# Reading a minibinder interface, change by change

The target is a glycosyltransferase 2-like domain-containing protein from Pseudomonadota, and the sequence shown may be just one domain of it. The binding site is a helical stretch near its C-terminus, where hydrophobic side chains alternate with basic and polar ones.

Target sequence: MITVLTATYNRAYTLARLYESLERQTNKQFEWVVVDDGSTDNSKALLDGFQQTATFPMRVVEQRNSGKHVAINTGVALAGREWIFLVDSDDALPPDAIEMFLSDVKDSTRENSVGYCYRKADLAGNMVGNVITAPRLAEPVSPTEAAALYQGDLAYIFRREAMLKHPFPTFEGEKFVPELLIWNRLSDEGSIQYFDHKIIYLCEYLEDGYSANFAQNLRRNPRGFGVYYKHQIGREKSLTRKVKCLVRYVQCRVFGVLKGRKS

Starting binder, 77 residues: MSKKLKKELKKREKKLYKLVEKLEFYLEKIDEGDNSEVAIKAFKTALKLIKELDKYEELAEKAKDDDDDDDDDEDDF

A model of the two together, with the target as the first chain:
Amino acid sequence: MITVLTATYNRAYTLARLYESLERQTNKQFEWVVVDDGSTDNSKALLDGFQQTATFPMRVVEQRNSGKHVAINTGVALAGREWIFLVDSDDALPPDAIEMFLSDVKDSTRENSVGYCYRKADLAGNMVGNVITAPRLAEPVSPTEAAALYQGDLAYIFRREAMLKHPFPTFEGEKFVPELLIWNRLSDEGSIQYFDHKIIYLCEYLEDGYSANFAQNLRRNPRGFGVYYKHQIGREKSLTRKVKCLVRYVQCRVFGVLKGRKS
Amino acid sequence: MSKKLKKELKKREKKLYKLVEKLEFYLEKIDEGDNSEVAIKAFKTALKLIKELDKYEELAEKAKDDDDDDDDDEDDF
Repeated sequence: MITVLTATYNRAYTLARLYESLERQTNKQFEWVVVDDGSTDNSKALLDGFQQTATFPMRVVEQRNSGKHVAINTGVALAGREWIFLVDSDDALPPDAIEMFLSDVKDSTRENSVGYCYRKADLAGNMVGNVITAPRLAEPVSPTEAAALYQGDLAYIFRREAMLKHPFPTFEGEKFVPELLIWNRLSDEGSIQYFDHKIIYLCEYLEDGYSANFAQNLRRNPRGFGVYYKHQIGREKSLTRKVKCLVRYVQCRVFGVLKGRKS
Repeated sequence: MSKKLKKELKKREKKLYKLVEKLEFYLEKIDEGDNSEVAIKAFKTALKLIKELDKYEELAEKAKDDDDDDDDDEDDF
């Protein structure tokens, strides 16, 4: 029913932890698809070894280093199961992750489901983002609304059929497209169920100063960020947030022009 | 490309970077708390940046047509 999809690039030192967390799942009714985005470290040898010892179906495919978004497109096309669970190569799953999802899908009465959204925790068990402590009148209706509510990374599981309709766009010379662009498009295909308190995903704590890494990433990938910010204007509800998206879009235009001149 | 065109392009490029930094400053202030006054300033600066980018692109096209194989003998001034 579910494909765990991992894009990896030069993460040999964390792949064993992810693999071990998959071996410790209380429910093994999944496959693991790994897209190696052109690693130059020991990743290939490790993945070959995992394929020989895995107690679940496992596939590995290699591609030219093109970015996580391209690797996700590759993996979704190759996936054999109905649901896609994206798990980064430096992260892990708690032992009940697959069991939790399969139970929640079985208990669902929704007719037009496109996805499920869970919480992440760091390796110490602390929830990423806002902890929801008060009753809400309504759950989020979109990934943009969810991002505003939870204020932290979320764990999405999406219907493969919907993801095939909305592949990440690709731009020559760039290696990044913001995921929220696609998550929002997927939410146009059907409903997403949100779980305020269920942790399905463990991440190594990466409190990145998102101003510094973000600015560099935007400068390197102005077309990917550009298409995201252009579409995000229509997704944001707040006038201030819409203006922020417009400003970022203009920055992307400038960096796109200047980058093209220097190539 | 004439040295005059290269110098003008560099001058306009510097202006573009200054406006981008000004926008980044306003974005940081917006992130610290919603402020409609700062958002208006950011919007107006973005409009100015669009106009300056258009001017830069026109000049860059003229310089590109003028000489694609200029040995990168940048301005000495």

The binder lays two helices against the target from Thr240 to Arg261. All structures and binding outcomes here are computed, not measured. Each candidate is made from the best design so far, called the parent, and its changes are carried forward only if it outranks that parent.

## Candidate 1

Is L9R + Y17W a predicted gain, a loss or neutral for binding?

Prediction: A large loss. In the parent's first helix, Leu9 only grazes the target's Arg261, while Tyr17 rests on the target's Leu258. The candidate has no reliable modelled pose. Arginine may repel Arg261, or tryptophan may be too bulky beside Leu258, but the two effects cannot be separated.

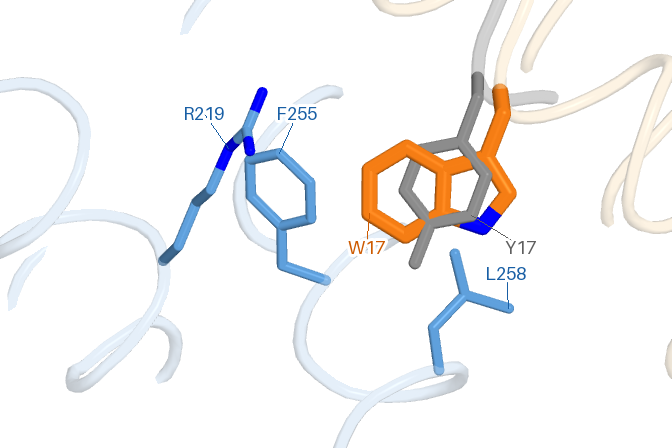
Y17W near target Arg219, Phe255 and Leu258, with the old side chain gray, the new one orange and target residues blue. Dashes in these pictures mark polar contacts in a single prediction; a bond that most other predictions lack is treated as absent in the text.

## Candidate 2

Is S2L + V20I + A39I predicted to bind the target more strongly?

Prediction: Yes, it appears to bind more strongly, and it becomes the parent. In the first helix, Ile20 keeps valine's contacts with target Val254 and Phe255 and adds Gln251. In the second, Ala39 hardly reaches target Val243, whereas Ile39 packs against both it and Thr240. Position 2 makes no lasting contact either way.

Nearby, binder Glu24 trades its salt bridge with target Arg248 for one with Arg219 and gains contact with Phe255. Binder Leu23 picks up Gln251, and Leu27 loses Lys244. Fuller packing by the isoleucines is a plausible explanation, though no change is tested alone.

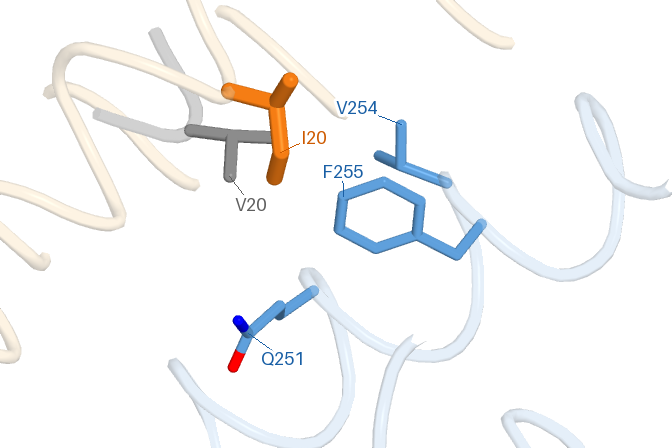
V20I beside target Gln251, Val254 and Phe255.

## Candidate 3

Would you expect L27I + D31I to make a better or a worse binder?

Prediction: A much worse binder. In the parent's first helix, Leu27 lies against target Val247 and Arg248, and Asp31 forms salt bridges with Lys244 and Arg248. The candidate cannot be placed confidently on the target. Isoleucine at 31 removes the charge pairing, and branching close to the backbone at 27 may also spoil the fit.

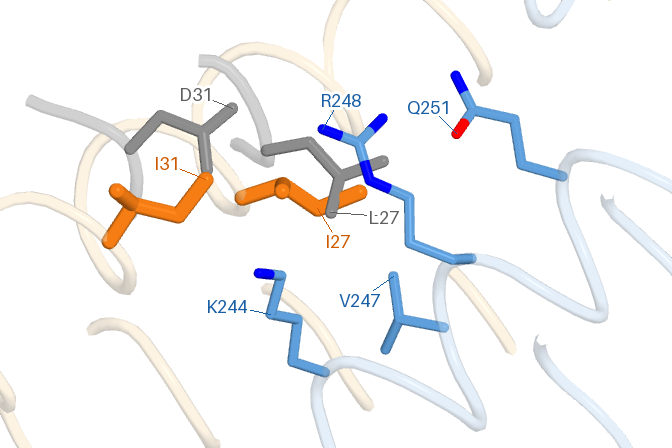
L27I + D31I near target Lys244, Val247, Arg248 and Gln251.

## Candidate 4

Does E57I leave predicted binding increased, decreased or unchanged?

Prediction: Sharply decreased. Glu57, in the binder's second helix, forms a salt bridge with target Arg253 and leans on Val257. With isoleucine, no dependable pose emerges. A hydrophobic side chain might suit the valine but cannot pair with the arginine, which suggests that the charge matters.

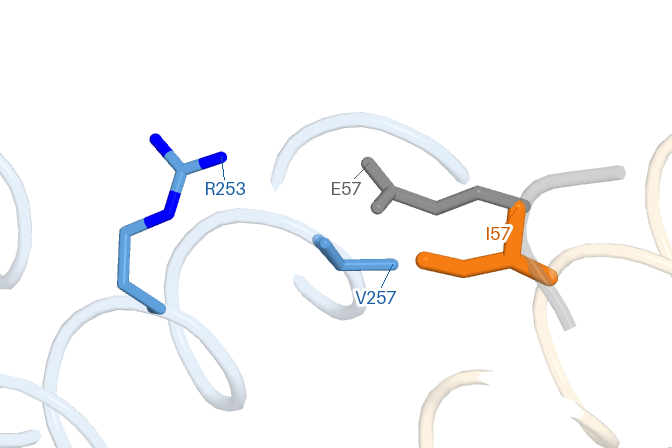
E57I beside target Arg253 and Val257.

## Candidate 5

How would you label the predicted effect of L27Q + L53W: gain, loss or neutral?

Prediction: A large loss. Binder Leu27 covers target Val247 and Arg248, while Leu53, in the second helix, sits among Arg253, Val254 and Val257. The modelled complex becomes uncertain. Glutamine puts a polar group against a hydrophobic surface, and tryptophan needs much more room than leucine. Either could be responsible.

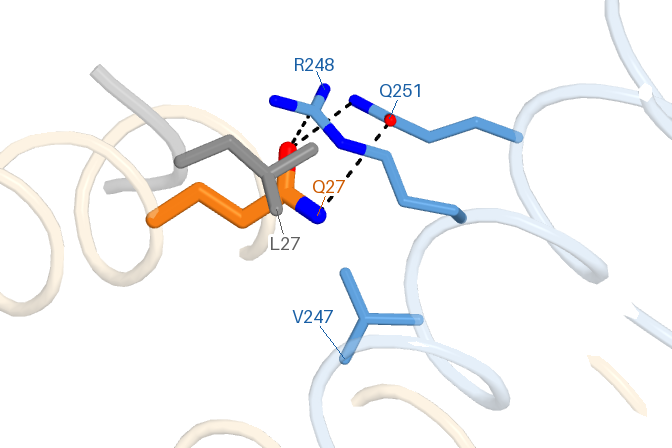
L27Q near target Val247, Arg248 and Gln251.

## Candidate 6

Is L53M predicted to strengthen binding?

Prediction: No, it appears to bind far more weakly. Methionine is hydrophobic and close to leucine in size, yet the parent's packing against target Arg253, Val254 and Val257 gives way to an unreliable pose. The site may need leucine's compact, branched shape, although the contacts alone do not explain so large a drop.

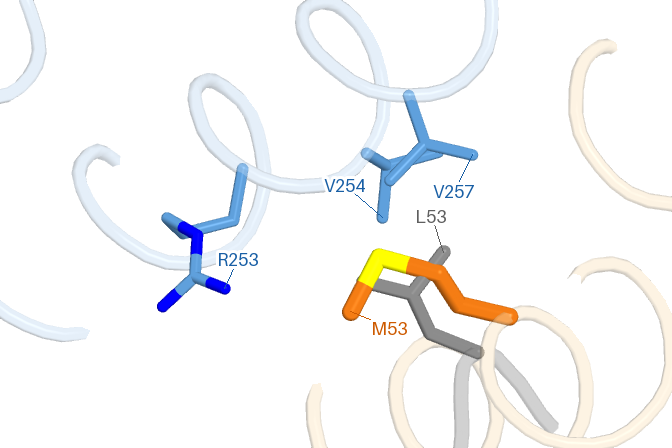
L53M among target Arg253, Val254 and Val257.

## Candidate 7

Should Y56L give a better or a worse binder in the model?

Prediction: A far worse one. Tyr56, in the binder's second helix, packs against target Val257 and Arg261 and hydrogen-bonds to that arginine. Leucine yields no convincing placement. It lacks both the broad ring and the hydroxyl, so this position probably needs more than hydrophobicity.

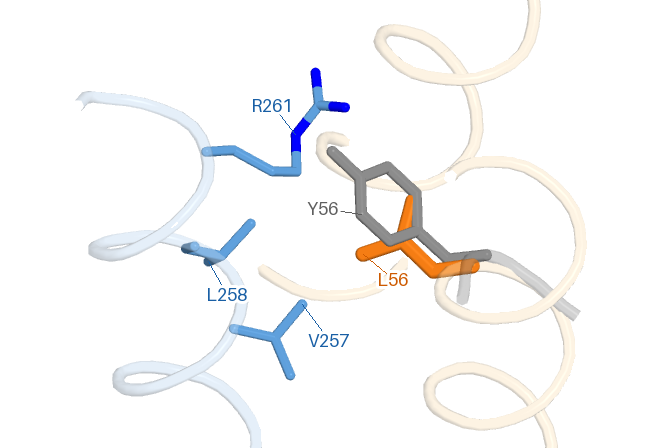
Y56L near target Val257, Leu258 and Arg261.

## Candidate 8

Classify the predicted effect of E24Q + I50F on binding as increased, decreased or unchanged.

Prediction: Greatly decreased. The parent's Glu24 pairs with target Arg219, hydrogen-bonds to Gln251 and touches Phe255. Its Ile50, in the second helix, rests on target Val250. The model no longer settles on a trustworthy complex. Glutamine can still hydrogen-bond but has no charge for a salt bridge, a possible cause that cannot be separated from the bulkier residue at 50.

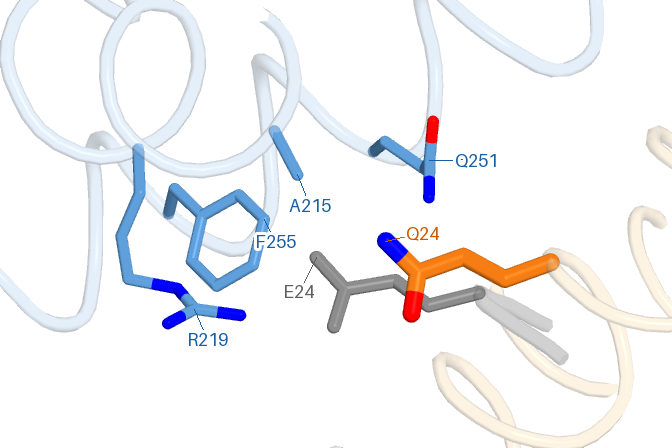
E24Q near target Ala215, Arg219, Gln251 and Phe255.

## Candidate 9

Is E24L + L27M + F43Y a predicted gain, a loss or neutral?

Prediction: A large loss. Leucine at 24 can form neither the salt bridge to target Arg219 nor the hydrogen bond to Gln251. Methionine reshapes the side chain lying on Val247 and Arg248. Binder Phe43, in the second helix, packs against target Val243 and Leu246, where tyrosine would bring a hydroxyl to a nonpolar patch. With no credible pose to inspect, any of the three could contribute.

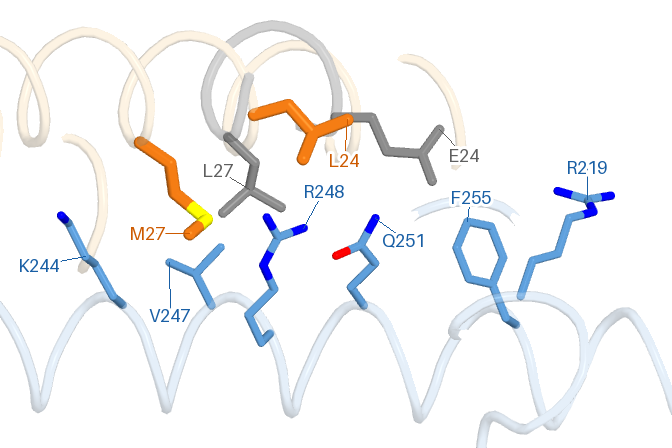
L27M + E24L near target Arg219, Val247, Arg248, Gln251 and Phe255.

## Candidate 10

Is E57I + E74K predicted to bind more strongly than the parent?

Prediction: No, it appears to bind much more weakly, and its position on the target is unresolved. Binder Glu74 lies in the acidic tail and has no stable target contact. E57I, which removes the partner of target Arg253, is enough for such a drop in candidate 4, and reversing a tail charge does not rescue it.

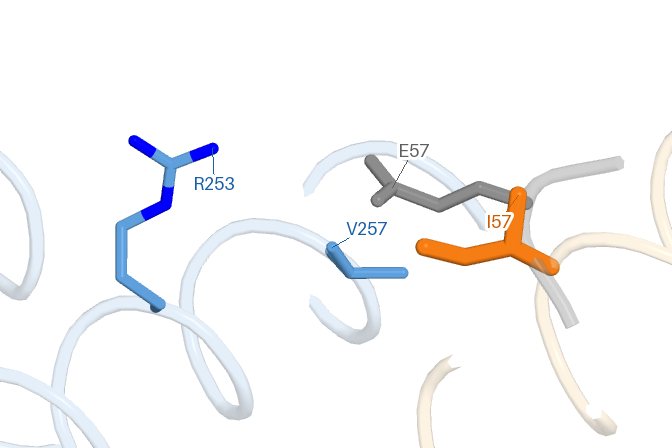
E57I with target Arg253 and Val257.

## Candidate 11

Would you expect a better or a worse binder from L27F + D31N + A46G?

Prediction: A much worse binder, with no well-supported pose. Phenylalanine enlarges the side chain against target Val247 and Arg248. Asparagine neutralizes the binder's partner for Lys244 and Arg248. Glycine removes the methyl group that binder Ala46 sets against target Val250 and may loosen the second helix. Their individual shares are unknown.

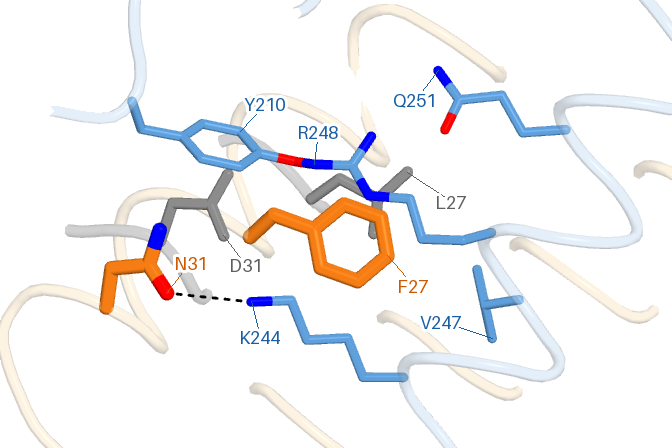
L27F + D31N near target Lys244, Val247, Arg248 and Gln251.

## Candidate 12

With L49F, is predicted binding increased, decreased or unchanged?

Prediction: Steeply decreased. Leu49, in the binder's second helix, nestles against target Val250 and Val254. With phenylalanine, the docking is no longer reliable. Both residues are hydrophobic, so the likelier problem is fitting a larger, rigid ring against the two valines.

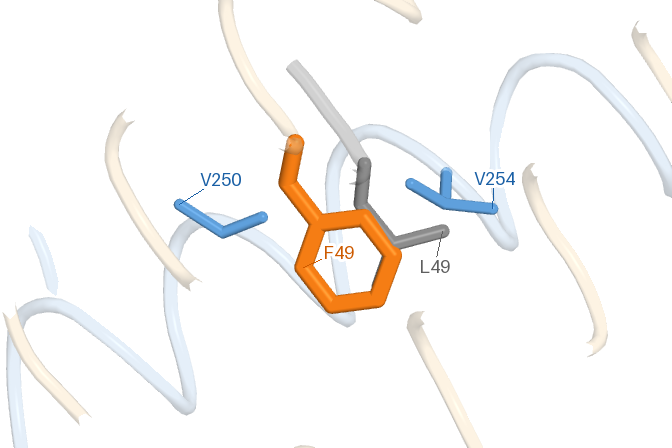
L49F beside target Val250 and Val254.

## Candidate 13

Label the predicted effect of I50H as gain, loss or neutral.

Prediction: A gain, and this candidate becomes the parent. Binder Ile50 packs against target Val250, whereas His50 hydrogen-bonds to Arg253. An uncharged histidine can accept a hydrogen bond from arginine, and here that seems worth more than the hydrophobic contact it replaces. The phenylalanine in candidate 8 offers no such acceptor.

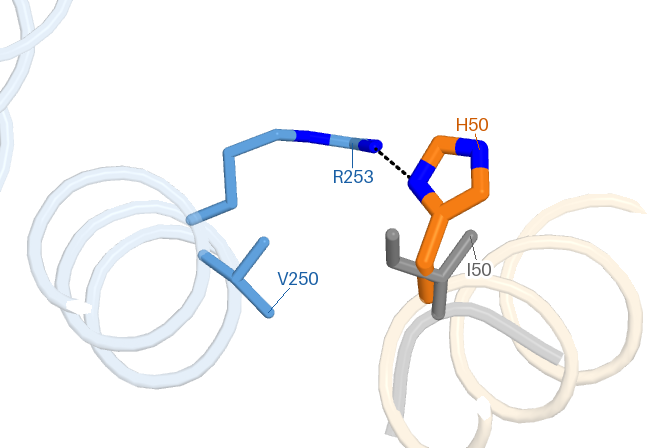
I50H near target Val250 and Arg253.

## Candidate 14

Is E24T + L53F predicted to bind more tightly?

Prediction: No, it appears to bind far more weakly, and the model cannot place it with confidence. Threonine is short and uncharged, so it cannot reproduce binder Glu24's salt bridge with target Arg219. Phenylalanine may crowd the spot where Leu53 meets target Arg253, Val254 and Val257. Both readings agree with earlier candidates, but neither is isolated here.

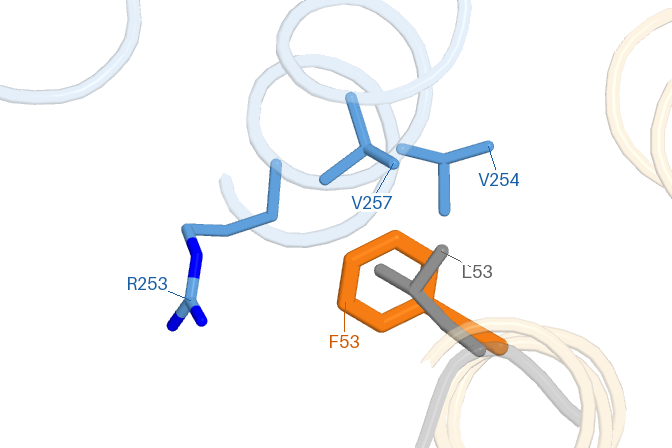
L53F among target Arg253, Val254 and Val257.

## Candidate 15

Is E24L expected to make the binder better or worse?

Prediction: Far worse. Leucine could in principle pack against target Phe255, but it gives up glutamate's links to Arg219 and Gln251, and no dependable complex results. Because this change stands alone, it is the clearest sign that hydrophobic contact cannot replace the polar interactions at binder position 24.

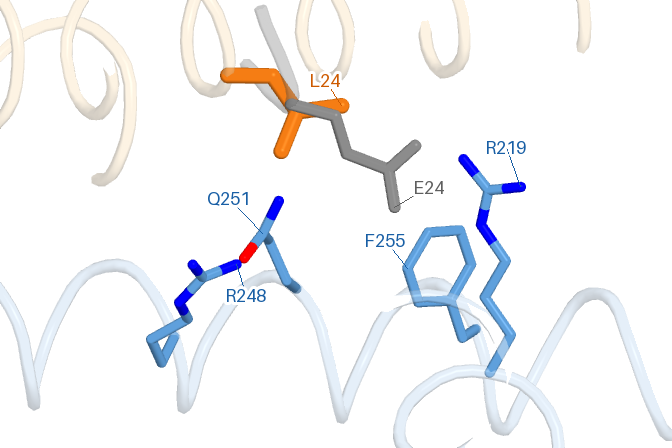
E24L near target Arg219, Arg248, Gln251 and Phe255.

## Candidate 16

Classify predicted binding after D69K as increased, decreased or unchanged.

Prediction: Essentially unchanged, so the parent stays. Position 69, toward the end of the binder's second helix, makes no persistent target contact as either aspartate or lysine. Charge reversal probably matters little this far from the site.

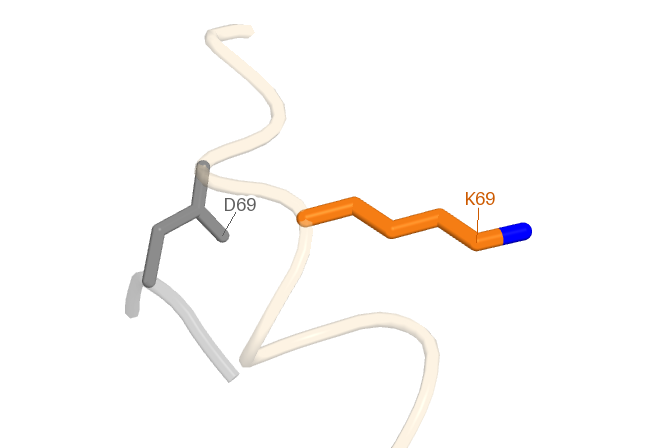
D69K, with the old binder laid onto the new pose and no target residue close enough to draw.

## Candidate 17

Is E24D + A60L a predicted gain, a loss or neutral?

Prediction: A gain, and both changes are kept. The shorter Asp24 retains the negative charge and the hydrogen bond to target Gln251, but pairs with Arg248 instead of Arg219 and leaves Phe255. In the second helix, Ala60 has no steady contact, whereas Leu60 packs against target Arg261.

Elsewhere, binder Leu16 gains Val254, Leu27 regains Lys244, and Ile20 adds a backbone hydrogen bond with Gln251. Binder Asp31 loses its salt bridge to Arg248, Ala42 loses Val247, and Phe43 loses Val243. Keeping an acid at 24 while extending the packing may explain the gain, but neither change can be credited alone.

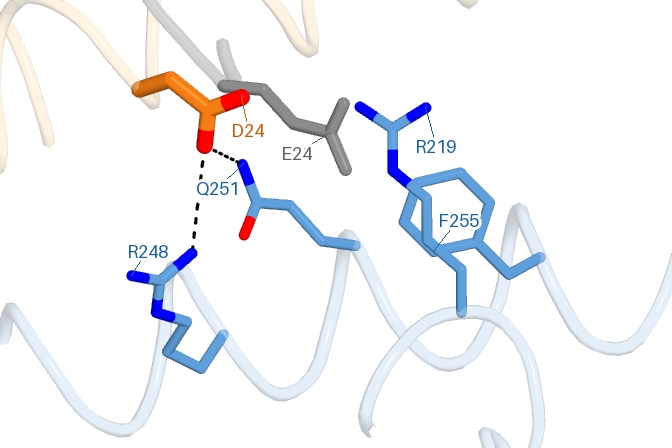
E24D near target Arg219, Arg248, Gln251 and Phe255.

## The resulting design

Candidate 17 is the best design overall, carrying S2L + V20I + E24D + A39I + I50H + A60L. It has a confidently modelled interface and ranks far above the start in predicted binding.

Final sequence: MLKKLKKELKKREKKLYKLIEKLDFYLEKIDEGDNSEVIIKAFKTALKLHKELDKYEELLEKAKDDDDDDDDDEDDF

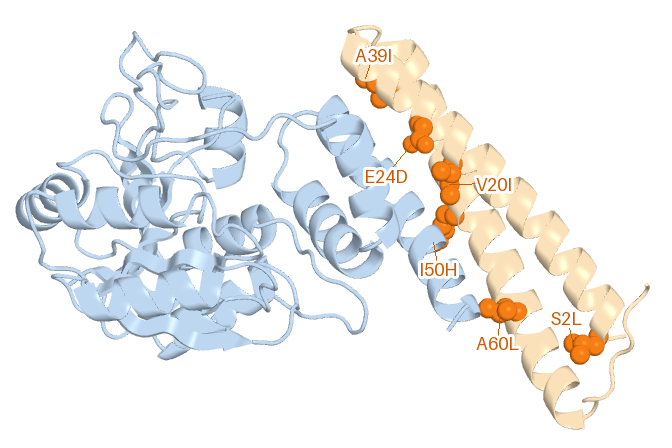
The final complex, with the target pale blue, the binder pale orange and side chains that differ from the start as orange spheres.

## What this target wants from a binder

The predictions favor closely fitted hydrophobic side chains along the target's Val243, Leu246, Val247, Val250, Val254, Phe255, Val257 and Leu258. In the binder, Leu16, Tyr17, Ile20, Leu23 and Leu27 supply these from the first helix, and Ile39, Phe43, Ala46, Leu49 and Leu53 from the second. Leucine is preferred at 49 and 53, where even single hydrophobic swaps fare badly. It also looks safest at 27, though every replacement there comes with other changes.

Around that strip, the predictions favor acids facing the target's basic residues: binder Asp24 with Arg248, Asp31 with Lys244, and Glu57 with Arg253. Target Arg261 is met by a salt bridge from Glu13, a hydrogen bond from Tyr56 and packing from Leu60. Histidine is favored over isoleucine at 50, although its hydrogen bond to Arg253 is not among the final model's steady contacts.

The models argue against removing the acids at 24 and 57, replacing Tyr56 with leucine, or putting aromatic rings at 49 and, less certainly, 53. Removing the acid at 31 also looks risky but is never tested alone, while reversing the charge at 69, away from the interface, offers no predicted benefit.